Mutating a two-helix minibinder against an HscB co-chaperone

The target is a homolog of the co-chaperone protein HscB from Chromatiaceae: MLDFSKNYFELFDLPLGFTVDAKRLAERYRALQAVTHPDRFAVAAEDEKRLSLEASTQVNEAYRTLKDPLARAKYLLELHTGDPGTDSETSKDGAFLMEQMELRETLAEAQTSPNPRAAVATVLTHLAEQSVALDKELAGLFAAPSPASLDAARELVRKLQFLDKCRRDAEELDAAIEGHY

The starting design is a minibinder of 73 residues: MKKKKKKKKSKKDKEKKIKALKNFYNEFFNLLKEAVREDNYSDPEEYKEDIELVDKIEKKMIKRLKKKIKKLQ

In silico complex, binder last:
């Protein structure tokens, strides 16, 4: 029976921190789903069926949260501070915001570029590089949590949210260009 | 003859670029304004600081937009 008082890292028997072994996470997810899935309890008493559904739902939520770096970072902020932040927050770093404006400017100009798909691919590459850099920084900040490191992590989460929005816009544009082709 | 056709296409491409730039700057600023809506704040000092940042960015964006449009014309 799953212990609902465990945090998501404890649920999957993973070290608490930003860095997550994706293979181990997937293995633990499959193993937990195999023992909690409602089909396994089809002939069980009604209380057991309800508990198995609750457990399966929590396993799915925990997996979705730990699988995604942005969601994982927000979850870690919630664990350490009680406040995961909001999806509407943006960076307080003016230089970062200006740099992001320039990347989005490139996306806006992609339709009049000689090679629109190459222009979008360039933006996606830059976004991936920035995300990798922020992920490395987050791993360090969460490894030794303090009030100062958690404030810094919150700002990096705001940056990741901004990058995520730009990436989705770029992927939508790339799909639209391909569909016309 | 081919110069006339290229010149006409070039003018149309400039108009598309200017329109796209104006739409982009409006969308980007709306993104920033949505992040600093007053009803999202419980601390008035934090709201004030974020509004000042957004205002500073807007001024830079307007200056940059005017400069880019001038280069295209």
């Amino acid at each position: 029976m799953l212990d609902f008082s465990k945090n998501y890292f404890e649920l999957f028997d993973l070290p608490l921190g930003f860095t997550v072994d994706a293979k181990r996470l997937a293995e633990r997810y499959r193993a937990l789903q195999a023992v909690t899935h409602p089909d396994r309890f089809a002939v069980a008493a009604e209380d057991e069926k309800r508990l198995s559904l609750e457990a399966s739902t929590q396993v799915n939520e925990a997996y979705r949260t730990l699988k995604d770096p942005l969601a994982r970072a927000k979850y870690l902020l919630e664990l350490h501070t009680g406040d995961p932040g909001t999806d509407s927050e943006t960076s307080k770093d003016g230089a970062f915001l200006m740099e992001q404006m320039e990347l989005r400017e490139t996306l806006a100009e992609a339709q009049t570029s000689p090679n629109p798909r190459a222009a979008v691919a360039t933006v996606l590459t830059h976004l991936a590089e920035q995300s990798v850099a922020l992920d490395k920084e987050l791993a360090g900040l969460f490894a030794a949590p303090s009030p100062a490191s958690l404030d810094a992590a919150r700002e990096l989460v705001r940056k990741l949210q901004f990058l995520d929005k730009c990436r989705r816009d770029a992927e939508e544009l790339d799909a639209a260009i391909e569909g016309h082709y | 003859m081919k110069k006339k056709k290229k010149k006409k296409k070039s003018k149309k491409d400039k108009e598309k670029k200017i329109k796209a730039l104006k739409n982009f700057y409006n969308e980007f600023f709306n993104l920033l304004k949505e992040a600093v809506r007053e009803d999202n704040y419980s601390d008035p000092e934090e709201y004030k600081e974020d509004i000042e940042l957004v205002d500073k960015i807007e001024k830079k964006m307007i200056k940059r937009l005017k400069k880019k449009i001038k280069k295209l014309q």

The site on the target runs from a loop, S88 to D93, into a helix that presents the nonpolar L97, M98 and M101, followed by the acidic E102, E105 and E109. Target F162 and K165 lie alongside. The binder sets two helices against this surface, with aromatic and leucine side chains on helix 1 and a mix of nonpolar and charged ones on helix 2. All structures and binding effects described here, however plausible, are computed predictions rather than measurements.

1. What does M61→Q do in binder helix 2? Result: predicted affinity decreases sharply. In the starting design, M61 rests against target M101; with glutamine, the binder has no reliable placement on the target. Glutamine is about as long as methionine but ends in a polar amide, which probably makes a poor partner for a nonpolar neighbor. The starting design remains the running best.

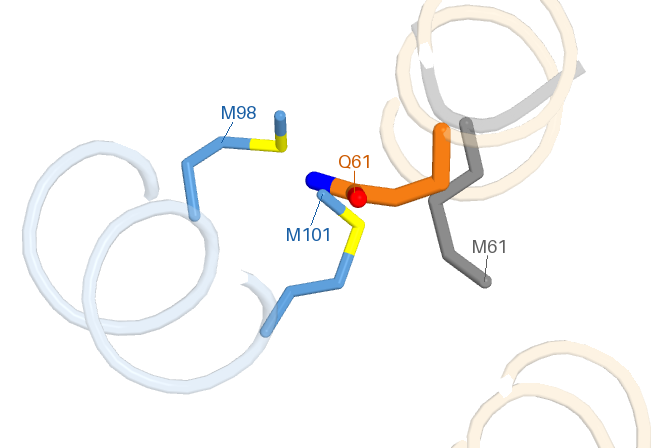
M61→Q overlaid on the earlier design's pose near target M98 and M101, with the old side chain gray, the new one orange and target residues blue. In every panel, a dashed line is a polar contact in that particular model; some don't hold up in repeat predictions, and the text doesn't count them.

2. How does I57→T, one turn earlier on helix 2, fare? Result: the mutation is predicted to be very harmful, and it is dropped. Isoleucine covers target G94, L97 and M98, whereas the variant's position is uncertain. Threonine keeps the branched shape but is smaller and carries a hydroxyl, so it likely covers this oily patch less well.

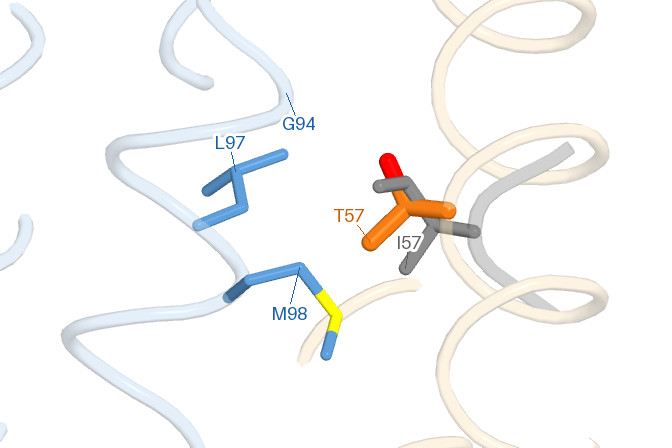
I57→T beside target G94, L97 and M98.

3. What about F28→Y in binder helix 1? Result: the variant is predicted to bind more tightly. The ring keeps phenylalanine's contacts with target Q100, M101, R104 and F162, and tyrosine adds a hydrogen bond to the backbone of target L97. Elsewhere, binder L53 picks up target L97, and binder K16 lets go of target T112. The likely benefit is a polar anchor gained without giving up aromatic packing. This variant becomes the running best.

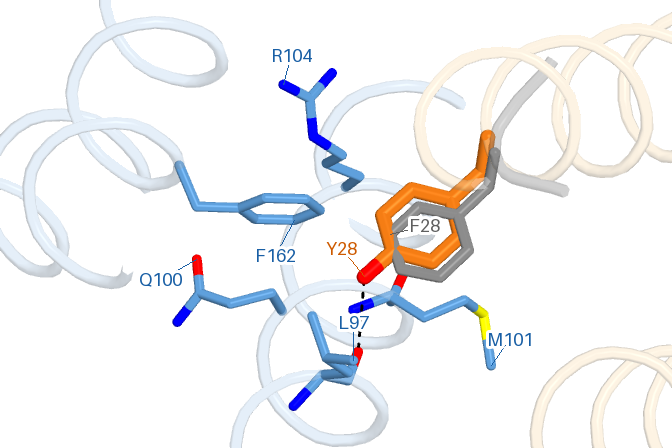
F28→Y among target L97, Q100, M101, R104 and F162.

4. What happens when A35→Y in helix 1 is paired with R64→K in helix 2? Result: the predicted effect is strongly negative, and neither is kept. Binder A35 sits against target T90, while binder R64 touches target M101 and forms salt bridges with E102 and E105. No dependable complex emerges for the variant. Tyrosine may crowd the loop, or lysine may fail to span the acids as arginine's broad charged tip does; this pair cannot distinguish the two.

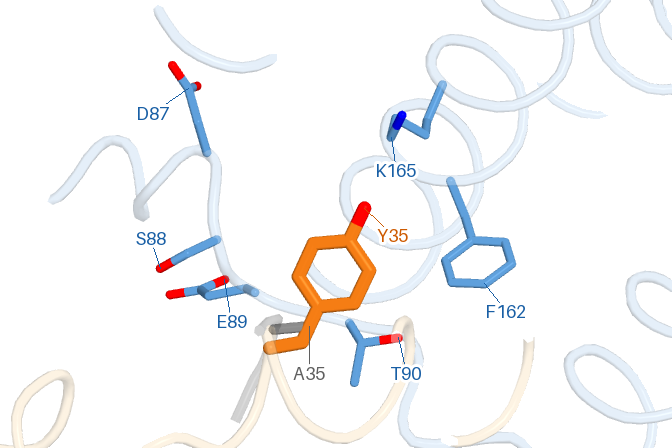
A35→Y with target D87, S88, E89, T90, F162 and K165.

5. How does the binder respond to Y28→K in helix 1? Result: it is predicted to bind far more weakly, so Y28 stays. The mutation removes both the ring lying among target Q100, M101, R104 and F162 and the hydroxyl that reaches the L97 backbone, leaving the binding mode unresolved. A flexible, charged chain is probably ill suited to this partly nonpolar spot, especially beside the positive target R104.

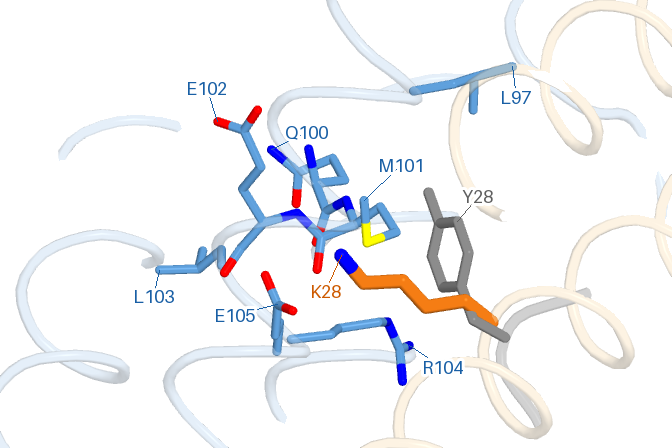
Y28→K overlaid on the earlier design's pose, with target L97 and Q100 through E105.

6. What is the effect of L32→M, a turn further along helix 1? Result: predicted affinity decreases, and leucine is retained. Leucine fits against target L97 and F162, but methionine only grazes L97. Binder L31 also loses its contact with target K165. Since both side chains are nonpolar and similar in size, leucine's branched shape seems to be what matters.

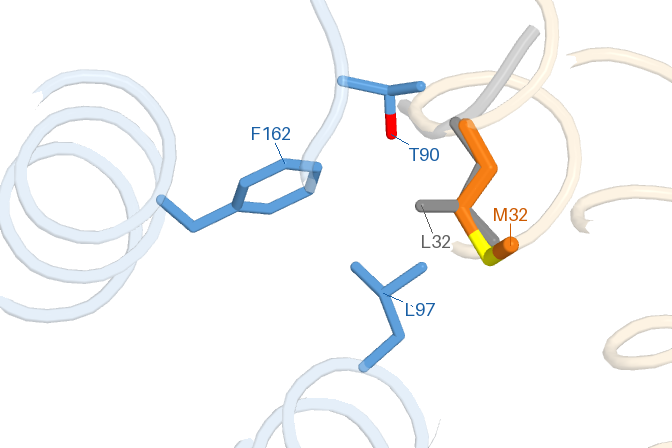
L32→M near target T90, L97 and F162.

7. What comes of E46→W and K68→H, at opposite ends of helix 2? Result: the pair is predicted to be highly damaging and is discarded. In the running best, binder E46 forms a salt bridge with target K92, and binder K68 does so with target E105 and E109. The variant cannot be placed with any certainty. Tryptophan is bulky and neutral, and histidine is short and mostly uncharged, so lost charge pairing at either end could be responsible.

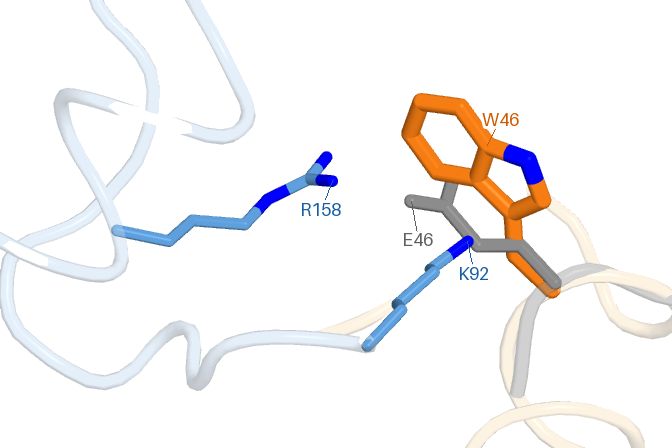
E46→W with target K92 and R158.

8. What does adding a hydroxyl through F24→Y do in helix 1? Result: predicted affinity falls steeply, and F24 stays. Phenylalanine lies against target A108, and the tyrosine variant has no well-defined bound arrangement. Its hydroxyl may lack room or a hydrogen-bonding partner. The same substitution is predicted to help at binder position 28, a reminder that its value depends on the surroundings.

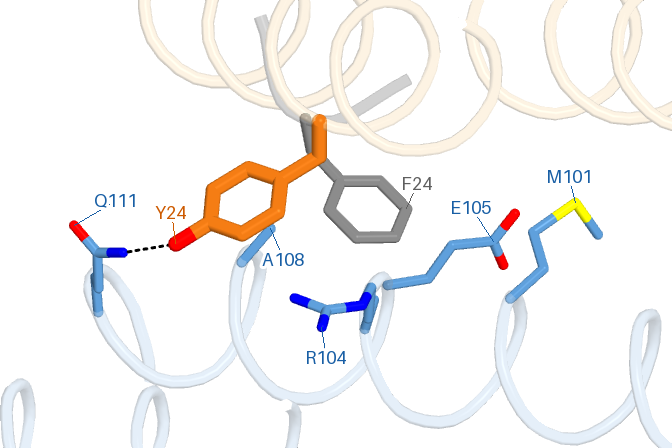
F24→Y among target M101, R104, E105, A108 and Q111.

9. How does A35→G, where helix 1 meets the target loop, turn out? Result: it is predicted to be helpful. Alanine's contact with target T90 gives way to a hydrogen bond between the backbones of binder G35 and target S88, while binder L53 loses touch with target L97. Glycine usually costs a helix some stability, but removing the methyl group may let the loop come closer. The running best now carries Y28 and G35.

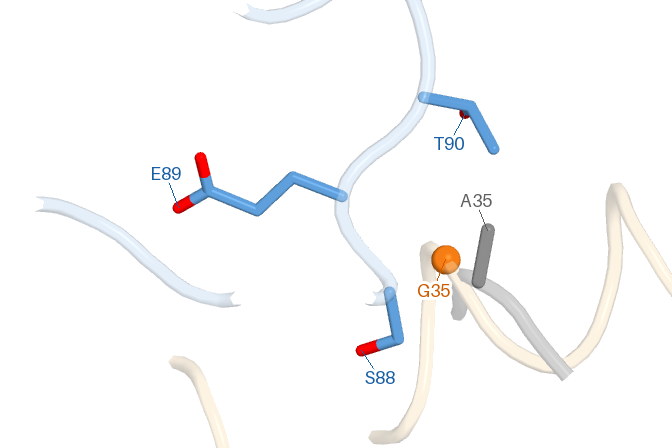
A35→G beside target S88, E89 and T90.

10. What follows from K12→A, early in helix 1? Result: the mutation is predicted to be harmless, with no clear gain. Neither lysine nor alanine makes a lasting contact with the target here, which probably explains the indifference. The running best keeps K12.

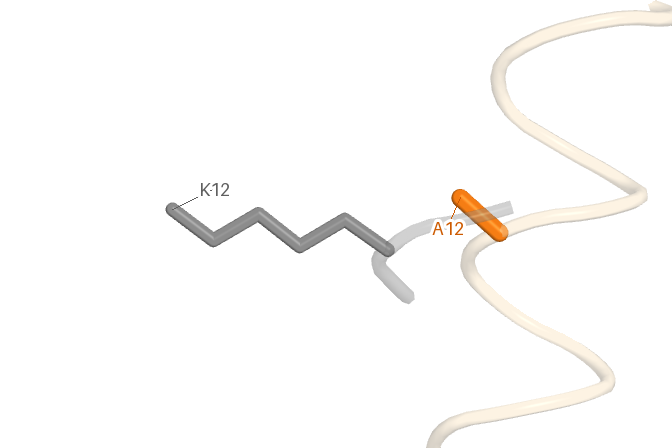
K12→A, with no target residue near enough to draw.

11. What do L32→V in helix 1 and K68→N in helix 2 do together? Result: the variant is predicted to bind much more weakly and is set aside. Binder L32 reaches target L97 and F162, and binder K68 pairs with target E105 and E109; the variant's contacts are too uncertain to read. Valine may be too short for the nonpolar patch, and asparagine lacks lysine's charge and reach. Either or both could account for the drop.

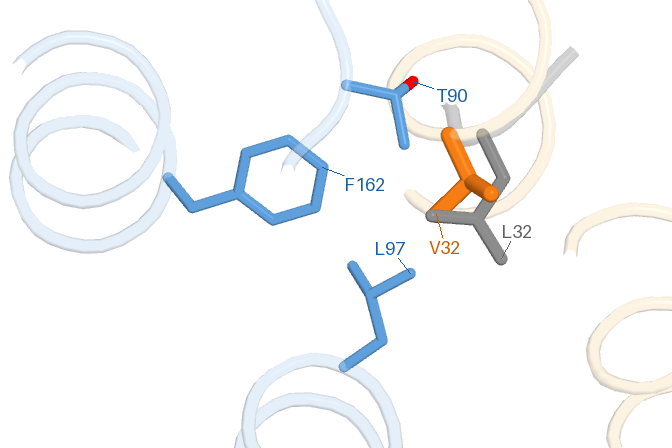
L32→V near target T90, L97 and F162.

12. What about reversing a charge in helix 1 with K17→E? Result: it is predicted to be tolerated, with affinity about unchanged, and it is not carried forward. Although binder K17 touches target T112 in the starting design, it has no persistent partner in the running best, and glutamate finds none. Binder L31 loses target K165, suggesting that this contact matters little by itself.

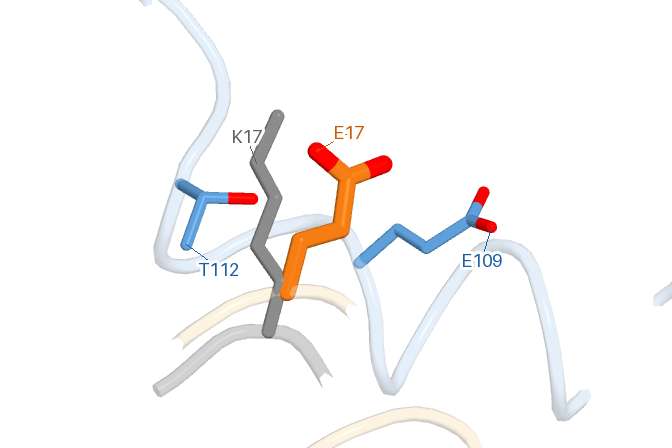
K17→E with target E109 and T112.

13. How do F24→R in helix 1 and I57→S in helix 2 fare? Result: the predicted effect is large and negative, so both are dropped. In the running best, F24 nestles among target M101, R104, E105 and A108, and I57 meets target G94 and M98. The variant yields no trustworthy docking geometry. Both mutations replace nonpolar surface with groups that prefer water, a plausible cause, though their shares cannot be separated.

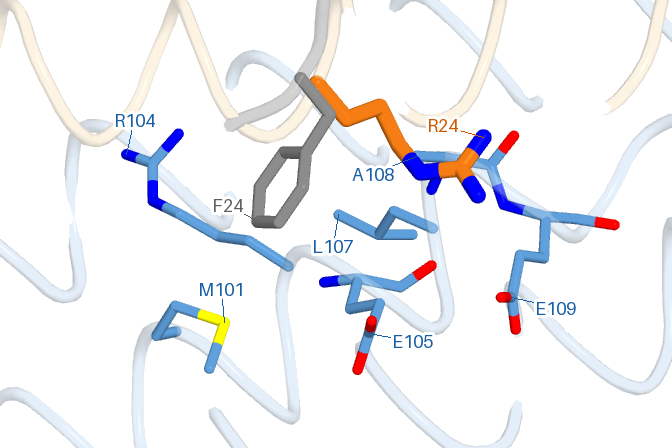
F24→R overlaid on the earlier design's pose, with target M101, R104, E105, L107, A108 and E109.

14. What happens with A20→I in helix 1 and E46→D in helix 2? Result: the combination is predicted to be advantageous. Binder A20 has no regular target contact, but isoleucine reaches target A108. Binder K16 also regains target T112, and binder L21 meets target E109. Meanwhile, the shorter D46 gives up the salt bridge to target K92. Extra packing along helix 1 may outweigh that loss, but neither mutation is tested alone. Both join the running best.

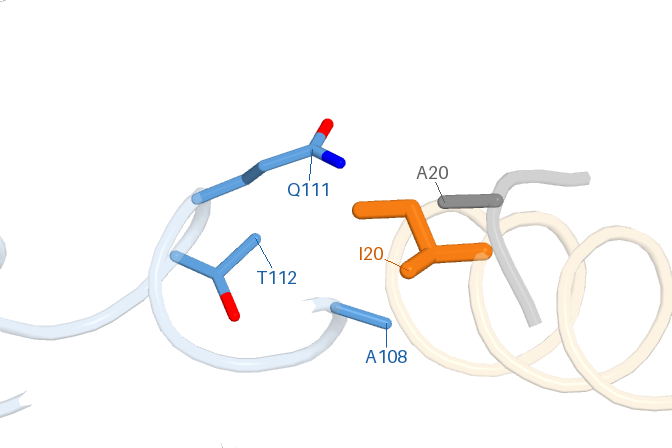
A20→I beside target A108, Q111 and T112.

15. What does K68→M do near the end of helix 2? Result: it is predicted to be severely damaging, and lysine stays. Binder K68 lies along target E105 and forms salt bridges with E105 and E109; with methionine, the complex is poorly defined. Methionine is also long and flexible, so the missing positive charge is the likely cause. That reading fits the earlier paired variants containing H68 and N68 too.

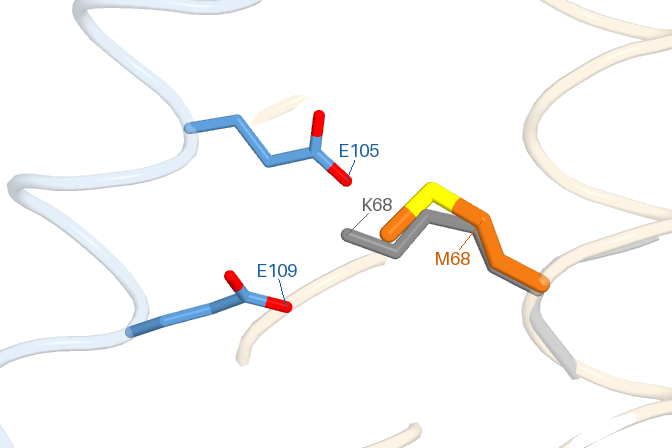
K68→M overlaid on the earlier design's pose, with target E105 and E109.

16. What is the effect of D50→T with M61→L, both in helix 2? Result: predicted affinity decreases, and neither is adopted. Binder position 50 trades a salt bridge with target K92 for contact with T90, while L61 touches target M98 as well as M101. New hydrogen bonds link binder G35 and Y41 to the target T90 backbone, and binder N40 to target S88, but binder R64 loses its packing against target E102. The lost salt bridge may matter, though with these gains the contacts do not clearly explain the outcome.

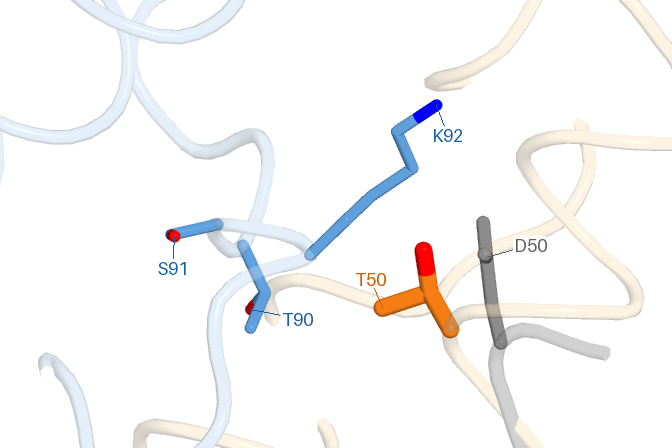
D50→T beside target T90, S91 and K92.

The best design overall is variant 14, which carries A20→I, F28→Y, A35→G and E46→D and is predicted to bind far more tightly than the start. Its sequence is: MKKKKKKKKSKKDKEKKIKILKNFYNEYFNLLKEGVREDNYSDPEDYKEDIELVDKIEKKMIKRLKKKIKKLQ

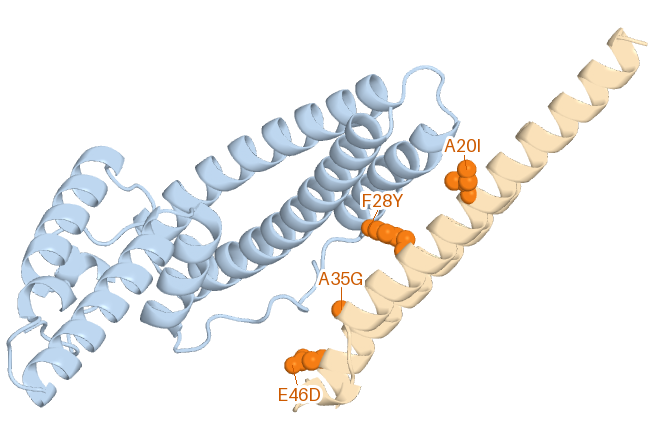
The whole final complex, with the target pale blue, the binder pale orange and the side chains that differ from the start as orange spheres.

For this target, the predictions favor a nonpolar center over target L97, M101, A108 and F162. On the binder, that means phenylalanine at 24, leucine at 32, isoleucine at 57 and methionine at 61. Position 28 does best with tyrosine, which in the final model hydrogen-bonds to the backbone of target L97 and M101. At the edges, the predictions favor glycine at binder position 35, although its bond to target S88 does not persist in the final model, and isoleucine at 20, tested only together with aspartate at 46.

Around that center, the favored design matches the target's charges. Binder K68 pairs with target E105 and E109, binder R64 with target E102 and E105, and binder D50 with target K92. The evidence is firmest for K68, the only one of these mutated alone.

The predictions argue against polar replacements at binder positions 57 and 61, tyrosine at 24, lysine at 28, methionine at 32 and loss of the positive charge at 68. A bulky residue at 35 is also suspect, though it appears only in a pair. Binder positions 12 and 17 tolerate the mutations tried, making them the likeliest places to vary the sequence at little cost to predicted affinity.